Edits to a nanobody against a Mycobacterium avium replication-relaxation family protein

A protein surface that interleaves carboxylates with leucines, histidines and arginines poses a chemical problem: a binder has to cover the nonpolar groups without stranding the charged ones away from water. Such a site, on a replication-relaxation family protein from Mycobacterium avium, was the target of a 124-residue nanobody. All structures and effects on binding described here came from computational prediction, not from experiment.

The target sequence, possibly a single domain of the protein, was: MTTPNTGGSDRLHVVLLRLLADHHNALTTAQLRDLATEDLDRVGGVPLVNEVVYRALRTLLRRGTVRRHRSGGRHVQWSLTPSGRAAVHTESRAQ

The starting nanobody sequence was: QVKLEESGGGSVQTGGSLRLTCAASGRISSNSAMGWFRQAPGKEREFVSGILRPYGLTGYADSVKGRFTISRDNAKNTVDLQMNSLKPEDTAIYYCAARRSIGTLSDPARYDYWGQGTQVTVSS

Backbone model:
Amino acid sequence: MTTPNTGGSDRLHVVLLRLLADHHNALTTAQLRDLATEDLDRVGGVPLVNEVVYRALRTLLRRGTVRRHRSGGRHVQWSLTPSGRAAVHTESRAQ
Amino acid sequence: QVKLEESGGGSVQTGGSLRLTCAASGRISSNSAMGWFRQAPGKEREFVSGILRPYGLTGYADSVKGRFTISRDNAKNTVDLQMNSLKPEDTAIYYCAARRSIGTLSDPARYDYWGQGTQVTVSS
Repeated sequence: MTTPNTGGSDRLHVVLLRLLADHHNALTTAQLRDLATEDLDRVGGVPLVNEVVYRALRTLLRRGTVRRHRSGGRHVQWSLTPSGRAAVHTESRAQ
Repeated sequence: QVKLEESGGGSVQTGGSLRLTCAASGRISSNSAMGWFRQAPGKEREFVSGILRPYGLTGYADSVKGRFTISRDNAKNTVDLQMNSLKPEDTAIYYCAARRSIGTLSDPARYDYWGQGTQVTVSS
């Protein structure tokens, strides 16, 4: 029992998508890390670092829910795709 | 303990403007957020707008983006919501809320303090 499949990754994905929906502007990986840290309820968890957030964002990128931006050598920024925004919106309306 | 008091509500015609102010008393962390939520009769409380204290980074519900502007005055410990181009569907009780930490703006379960609300009524 050395590598349990936890809900932490799913919760991180949900929080990241909501953060991107909240702020219609693109956000950097570091901004997303800082904002997600308090929302993830870190009971029993590892501190949130850039690498963890970046890997989660790459997963969301592969799923087509976020878009990656690189402008003029600045830090990578992230935003929602139409698919990602629809997913967040559908979750808010689901009853 | 933090207390929040809303002011500036009232009645206005469609297309009009109102400015809401939320005054916070008590100590609020520099790493905090404040926001506005609203609730119309028979509906769930919904996010309107929020602001993160550290950078003044703002967020808006899609239904109000471009019409509402949130701002804050650190010296007075207040947050304002300027509401322009008001529509009948903006009619609701507007609540100020604050959370002790930064994070998502749109999740009401994350907010620790709530005001008592101020009525906004937009007539045709």

Residues were numbered sequentially along each chain, without an antibody numbering scheme. At the start, the binder's CDR3 lay across a helical surface that included target R18, L19, D22, D34, L35, E38 and D39, while CDR2 and the nearby framework met the loop bearing target H23 and H24. Each mutant was made from, and compared with, the best design so far, called the template.

The first mutant combined L to Y at position 57 in CDR2 with L to A at position 105 and S to R at position 106 in CDR3, and it ranked far worse. In the template, binder L57 had rested on target H23, L105 had lain against D22 and H23, and S106 had hydrogen-bonded to D22. The mutant could not be placed on the target with confidence. All three edits disturbed the same small patch, so none could be blamed individually.

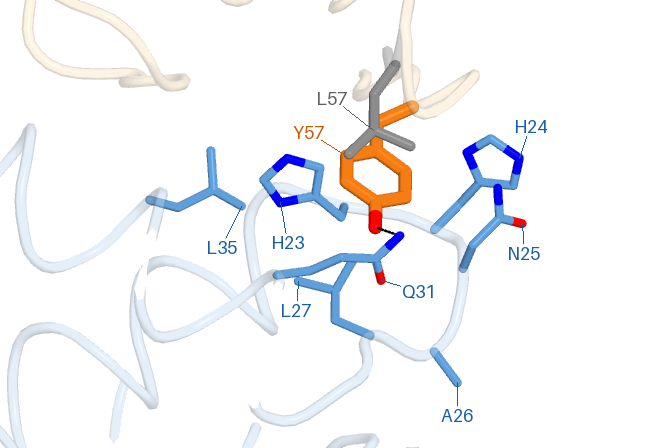
Close-up of L to Y at position 57 near target H23, H24, L27 and L35, with the old side chain gray, the new one orange and target residues blue. The close-ups each come from a single predicted structure, whose polar contacts are dashed; the text follows the consensus of the predictions, so the two can differ.

For T to S at position 104 in CDR3, the predicted effect was strongly negative. The threonine had sat against target R18, L19 and D39, hydrogen-bonding to D39 through both its side chain and its backbone. With serine, no reliable binding arrangement emerged. Serine keeps the hydroxyl but lacks the methyl group, which suggested that nonpolar bulk mattered here.

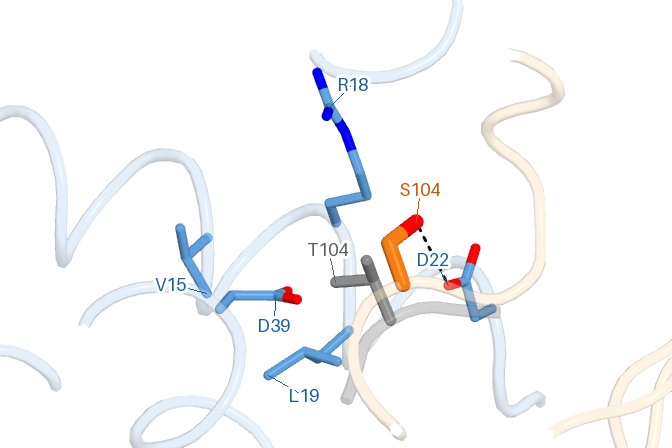
Close-up of T to S at position 104 with target R18, L19 and D39.

With T to F at position 104, the mutant ranked about level with the template, which was retained. Phenylalanine gave up the side-chain hydrogen bond to target D39, kept the backbone one, and extended the packing to V15 and D22. Elsewhere, binder L57 reached target L27, but T58, Y60 and K65 lost hydrogen bonds to the stretch from D22 to H24. Taken with the serine result, this implied that filling the space was more important than supplying a hydroxyl.

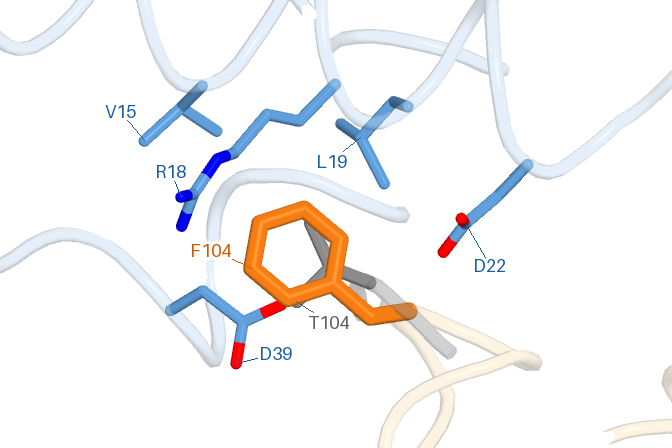
Close-up of T to F at position 104 with target V15, R18, L19, D22 and D39.

Changing P to K at position 54 in CDR2 had a positive predicted effect, and this mutant became the template. Proline had made no lasting contact, whereas lysine formed a salt bridge with target D34, and the adjacent binder Y55 settled against Q31 and L35. The new charge pair, perhaps helped by a less constrained backbone, apparently outweighed the loss of binder L52's contact with target H23 and of backbone hydrogen bonds from T58 and Y60.

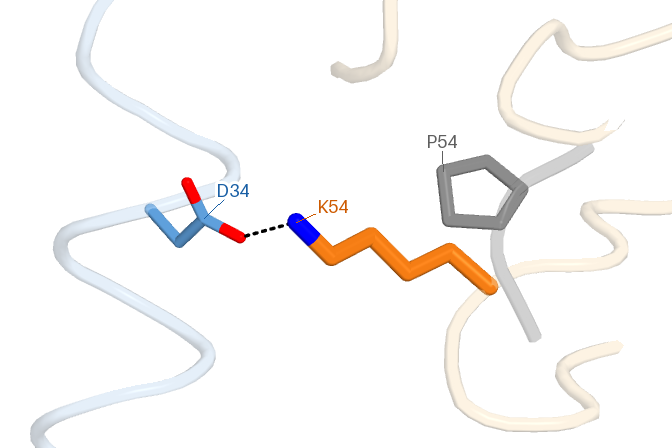
Close-up of P to K at position 54 with target D34.

A mutant carrying N to R at position 31 in CDR1, with D to V at position 107 and D to R at position 112 in CDR3, ranked better, and all three edits were carried forward. Binder R31 formed a salt bridge with target D34 that asparagine could not make. Positions 107 and 112 had no stable contact before or after, although removing their negative charges may have suited the acidic site. Binder R110 also gained a salt bridge with target D41, and L52 and the G103 backbone engaged H23, while T104 stopped packing on D39.

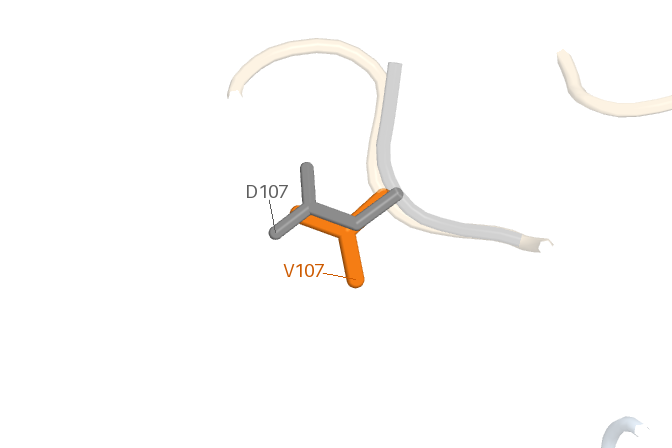
Close-up of D to V at position 107, with no target residue near enough to be drawn.

The reversion of R to N at position 31 had an essentially neutral predicted effect, and the template kept its arginine. This residue's salt bridge to target D34 disappeared, as did binder L52's contact with H23, while T104 again packed on D39. The bridge thus seemed dispensable, possibly because binder K54 already paired with D34. The preceding gain more probably came from position 107, position 112 or both.

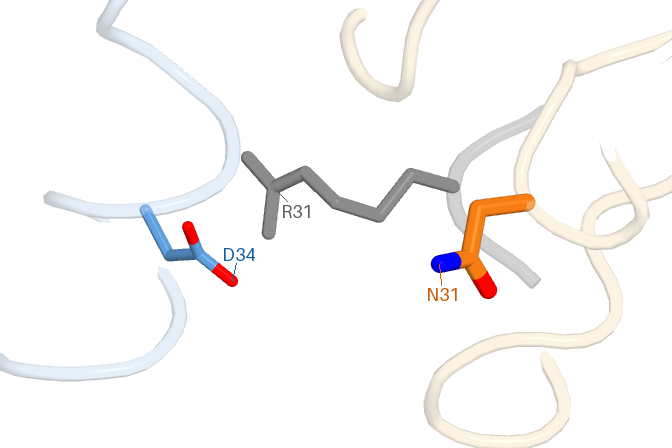
Close-up of R to N at position 31 with target D34.

After R to D at position 110 in CDR3, the nanobody was much less likely to bind, by the model. Despite lying near the like-charged target R11, the arginine had formed salt bridges with D39 and D41, packed against D39 and hydrogen-bonded to its backbone. Aspartate lost all of this and put a negative charge beside D39, presumably turning attraction into repulsion. A new salt bridge from binder R31 to target E38 did not compensate.

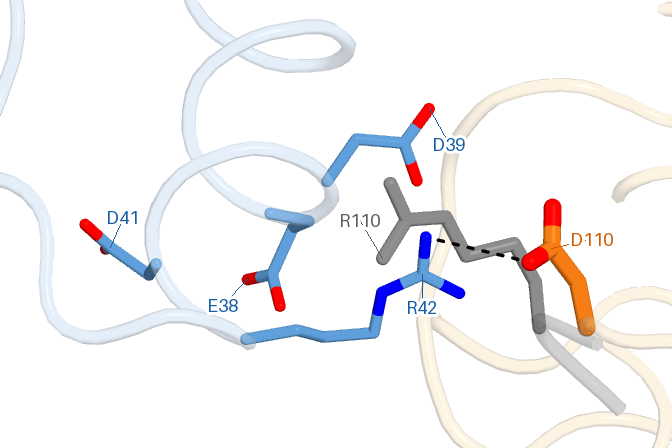
Close-up of R to D at position 110 with target E38, D39, D41 and R42.

The mutant with R to H at position 99 in CDR3 ranked far worse. Arginine had formed a salt bridge with target D39, whereas histidine, shorter and mostly uncharged at neutral pH, held no persistent contact. Binder R110 also lost its bridge to target D41, although S101 gained a hydrogen bond to E38. The acidic patch appeared to need a long, positively charged partner at this position.

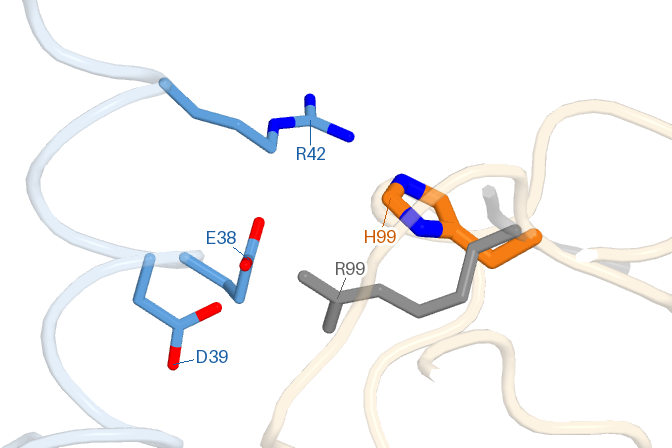
Close-up of R to H at position 99 with target E38, D39 and R42.

For R to F at position 110, the predicted effect was negative. The ring still lay against target D39 but could not reproduce arginine's salt bridges or hydrogen bond, and binder L52 and G103 lost their contacts with H23. The decline was smaller than with aspartate, consistent with a position where positive charge was preferred, a neutral group was costly and negative charge was costlier still.

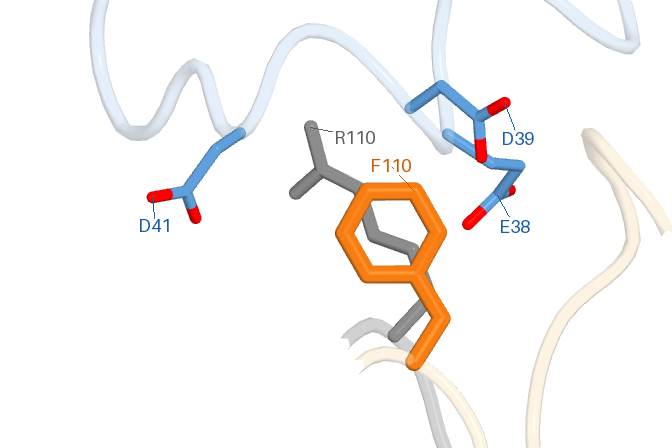
Close-up of R to F at position 110 with target E38, D39 and D41.

Changing L to F at position 52 in CDR2 gave a mutant that ranked far worse. Leucine had touched target H23, and phenylalanine touched both H23 and L35, while the backbone hydrogen bond from binder G103 to H23 was lost. The contacts did not readily account for so large a drop, though the bigger ring may have crowded the neighboring CDR3.

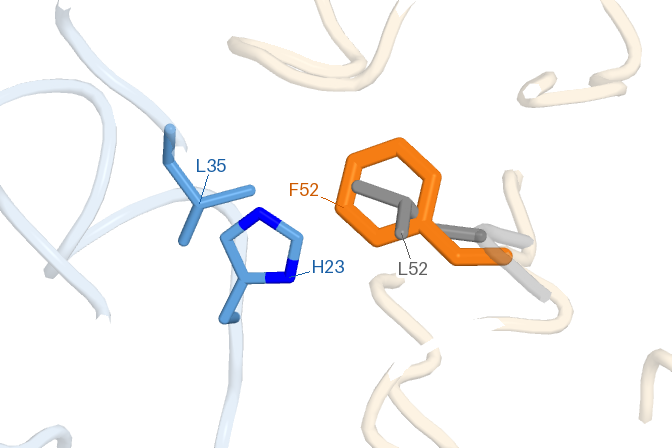
Close-up of L to F at position 52 with target H23 and L35.

Together, G to W at position 59 in CDR2, S to R at position 101 and I to E at position 102 in CDR3 had a strongly negative predicted effect. Binder G59 had only grazed target D22 and H24, S101 had rested on E38, and I102 had covered D34 and L35. The model found no dependable placement for the mutant. Tryptophan may have lacked room, and glutamate may have been repelled by D34, but these possibilities were not separated.

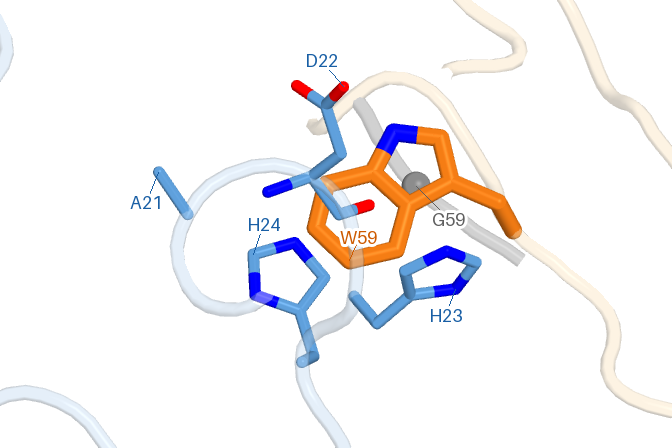
Close-up of G to W at position 59 with target A21, D22, H23 and H24.

With S to K at position 101 alone, the mutant ranked worse. Serine had fitted against target E38, but lysine merely brushed E38 and D41 and formed no salt bridge. Binder R31 and I102 gained contacts with E38 and T104 with D39, while R110 lost its bridge to D41 and L52 left H23. A positive charge near carboxylates was evidently insufficient, perhaps because the long side chain fitted poorly beside existing charge pairs.

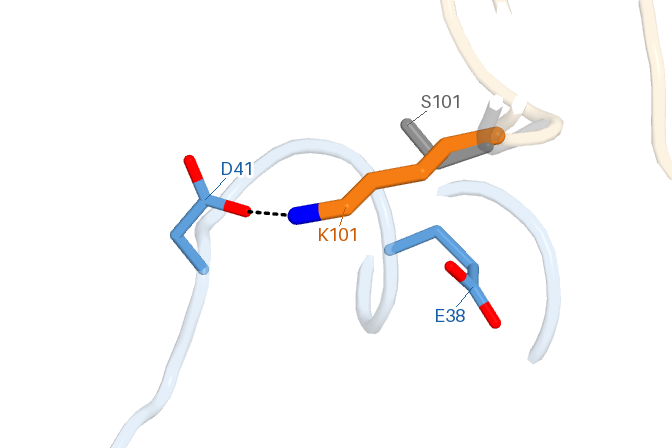
Close-up of S to K at position 101 with target E38 and D41.

After L to D at position 52, the nanobody was more likely to bind, by the model, and this mutant became the template. Leucine's contact with target H23 disappeared, aspartate made no lasting contact of its own, and binder G103 lost its backbone hydrogen bond to H23. These changes did not explain the gain. Given the phenylalanine result, a smaller or more polar residue may have let the loops settle more comfortably.

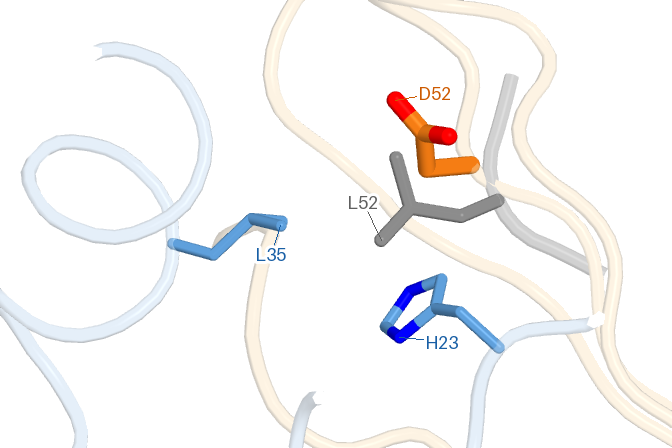
Close-up of L to D at position 52 with target H23 and L35.

The combination of L to S at position 57, S to R at position 101 and V to A at position 107 ranked worse. Binder S57 stayed against target H23 and added a hydrogen bond to it, but lost the contact that leucine now made with L27. Arginine at 101 lay on E38 as serine had, without a salt bridge, and alanine gave up the contact with R18 that V107 had acquired in this template. Binder G103 regained its hydrogen bond to H23. Reduced nonpolar packing was a plausible cause, though no edit was isolated.

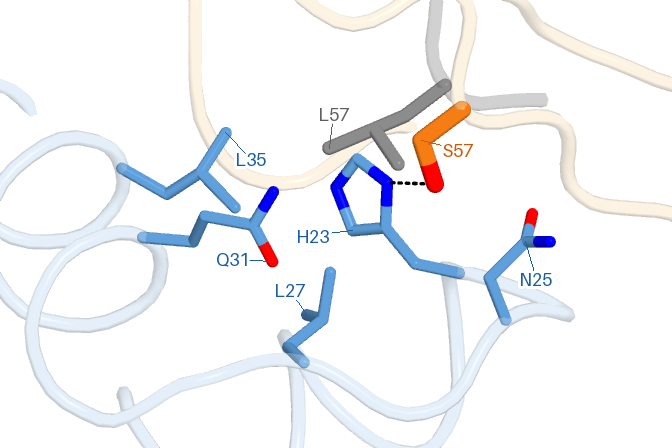
Close-up of L to S at position 57 with target H23, L27, Q31 and L35.

For L to D at position 57, T to N at position 58 in CDR2 and G to V at position 103 in CDR3, the joint predicted effect was strongly negative. Binder L57 had covered target H23 and L27, T58 had shared a backbone hydrogen bond with H24, and G103 had lightly touched L19, H23, L35 and D39. No convincing complex was predicted. A carboxylate against a leucine, or a branched side chain in glycine's narrow space, could each have been responsible.

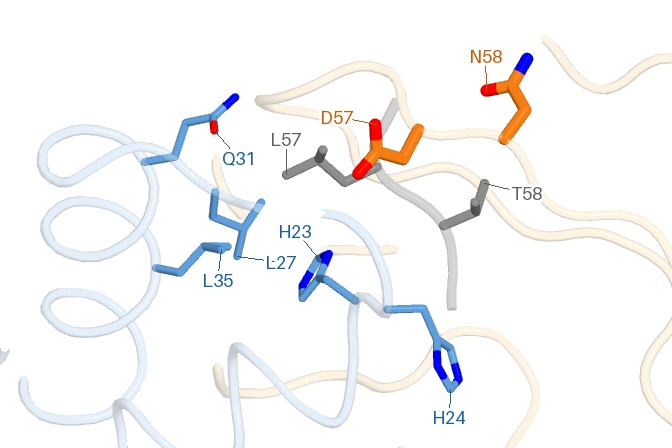
Close-up of L to D at position 57 and T to N at position 58 with target H23, H24, L27, Q31 and L35.

The mutant with only L to V at position 57 ranked far worse. Valine touched target H23 and L27 just as leucine had, and binder Y55 gained a contact with L35, so the contacts left the result unexplained. Leucine's reach and shape may have been important, a reading compatible with the poor showing of the mutants that included tyrosine, serine or aspartate here.

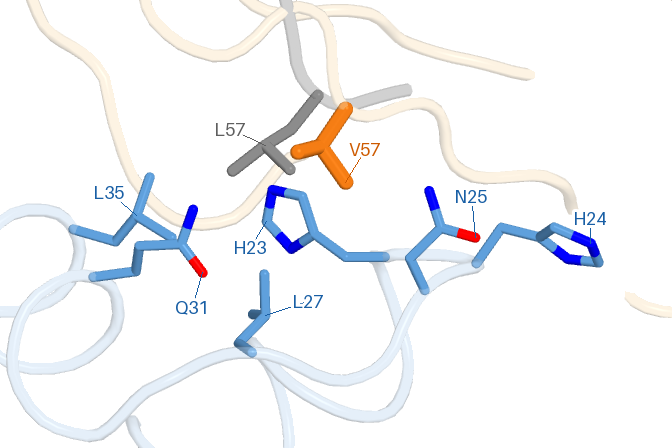
Close-up of L to V at position 57 with target H23, H24, L27 and L35.

The best design overall was the template that had acquired D52. It ranked far better than the starting nanobody, had a confidently predicted interface, and carried N to R at position 31, L to D at position 52, P to K at position 54, D to V at position 107 and D to R at position 112.

Its sequence was: QVKLEESGGGSVQTGGSLRLTCAASGRISSRSAMGWFRQAPGKEREFVSGIDRKYGLTGYADSVKGRFTISRDNAKNTVDLQMNSLKPEDTAIYYCAARRSIGTLSVPARYRYWGQGTQVTVSS

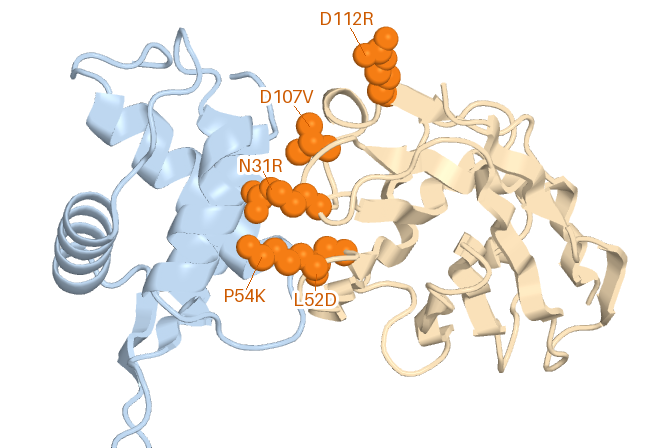
The whole final complex, with the target pale blue, the binder pale orange and the side chains that differ from the start shown as orange spheres.

The predictions favored a binder that met the target's carboxylates with well-placed positive charges: R99 against D39, R110 against D39 and D41, and K54 against D34, where R31 appeared optional. They also favored leucine at binder position 57 over target H23 and L27, and threonine or phenylalanine at 104 over R18 and L19. Binder I102 on target D34 and L35, L105 on D22 and H23, and S106 hydrogen-bonded to R18 and D22 completed the core, although none was edited alone. Serine was preferred at 101, aspartate at 52, and the pairing of valine at 107 with arginine at 112 over the original aspartates. The predictions disfavored removing the positive charge at 99 or 110, especially reversing it at 110, shrinking the side chain at 57 or 104, adding bulk at 52, and placing a long basic residue at 101.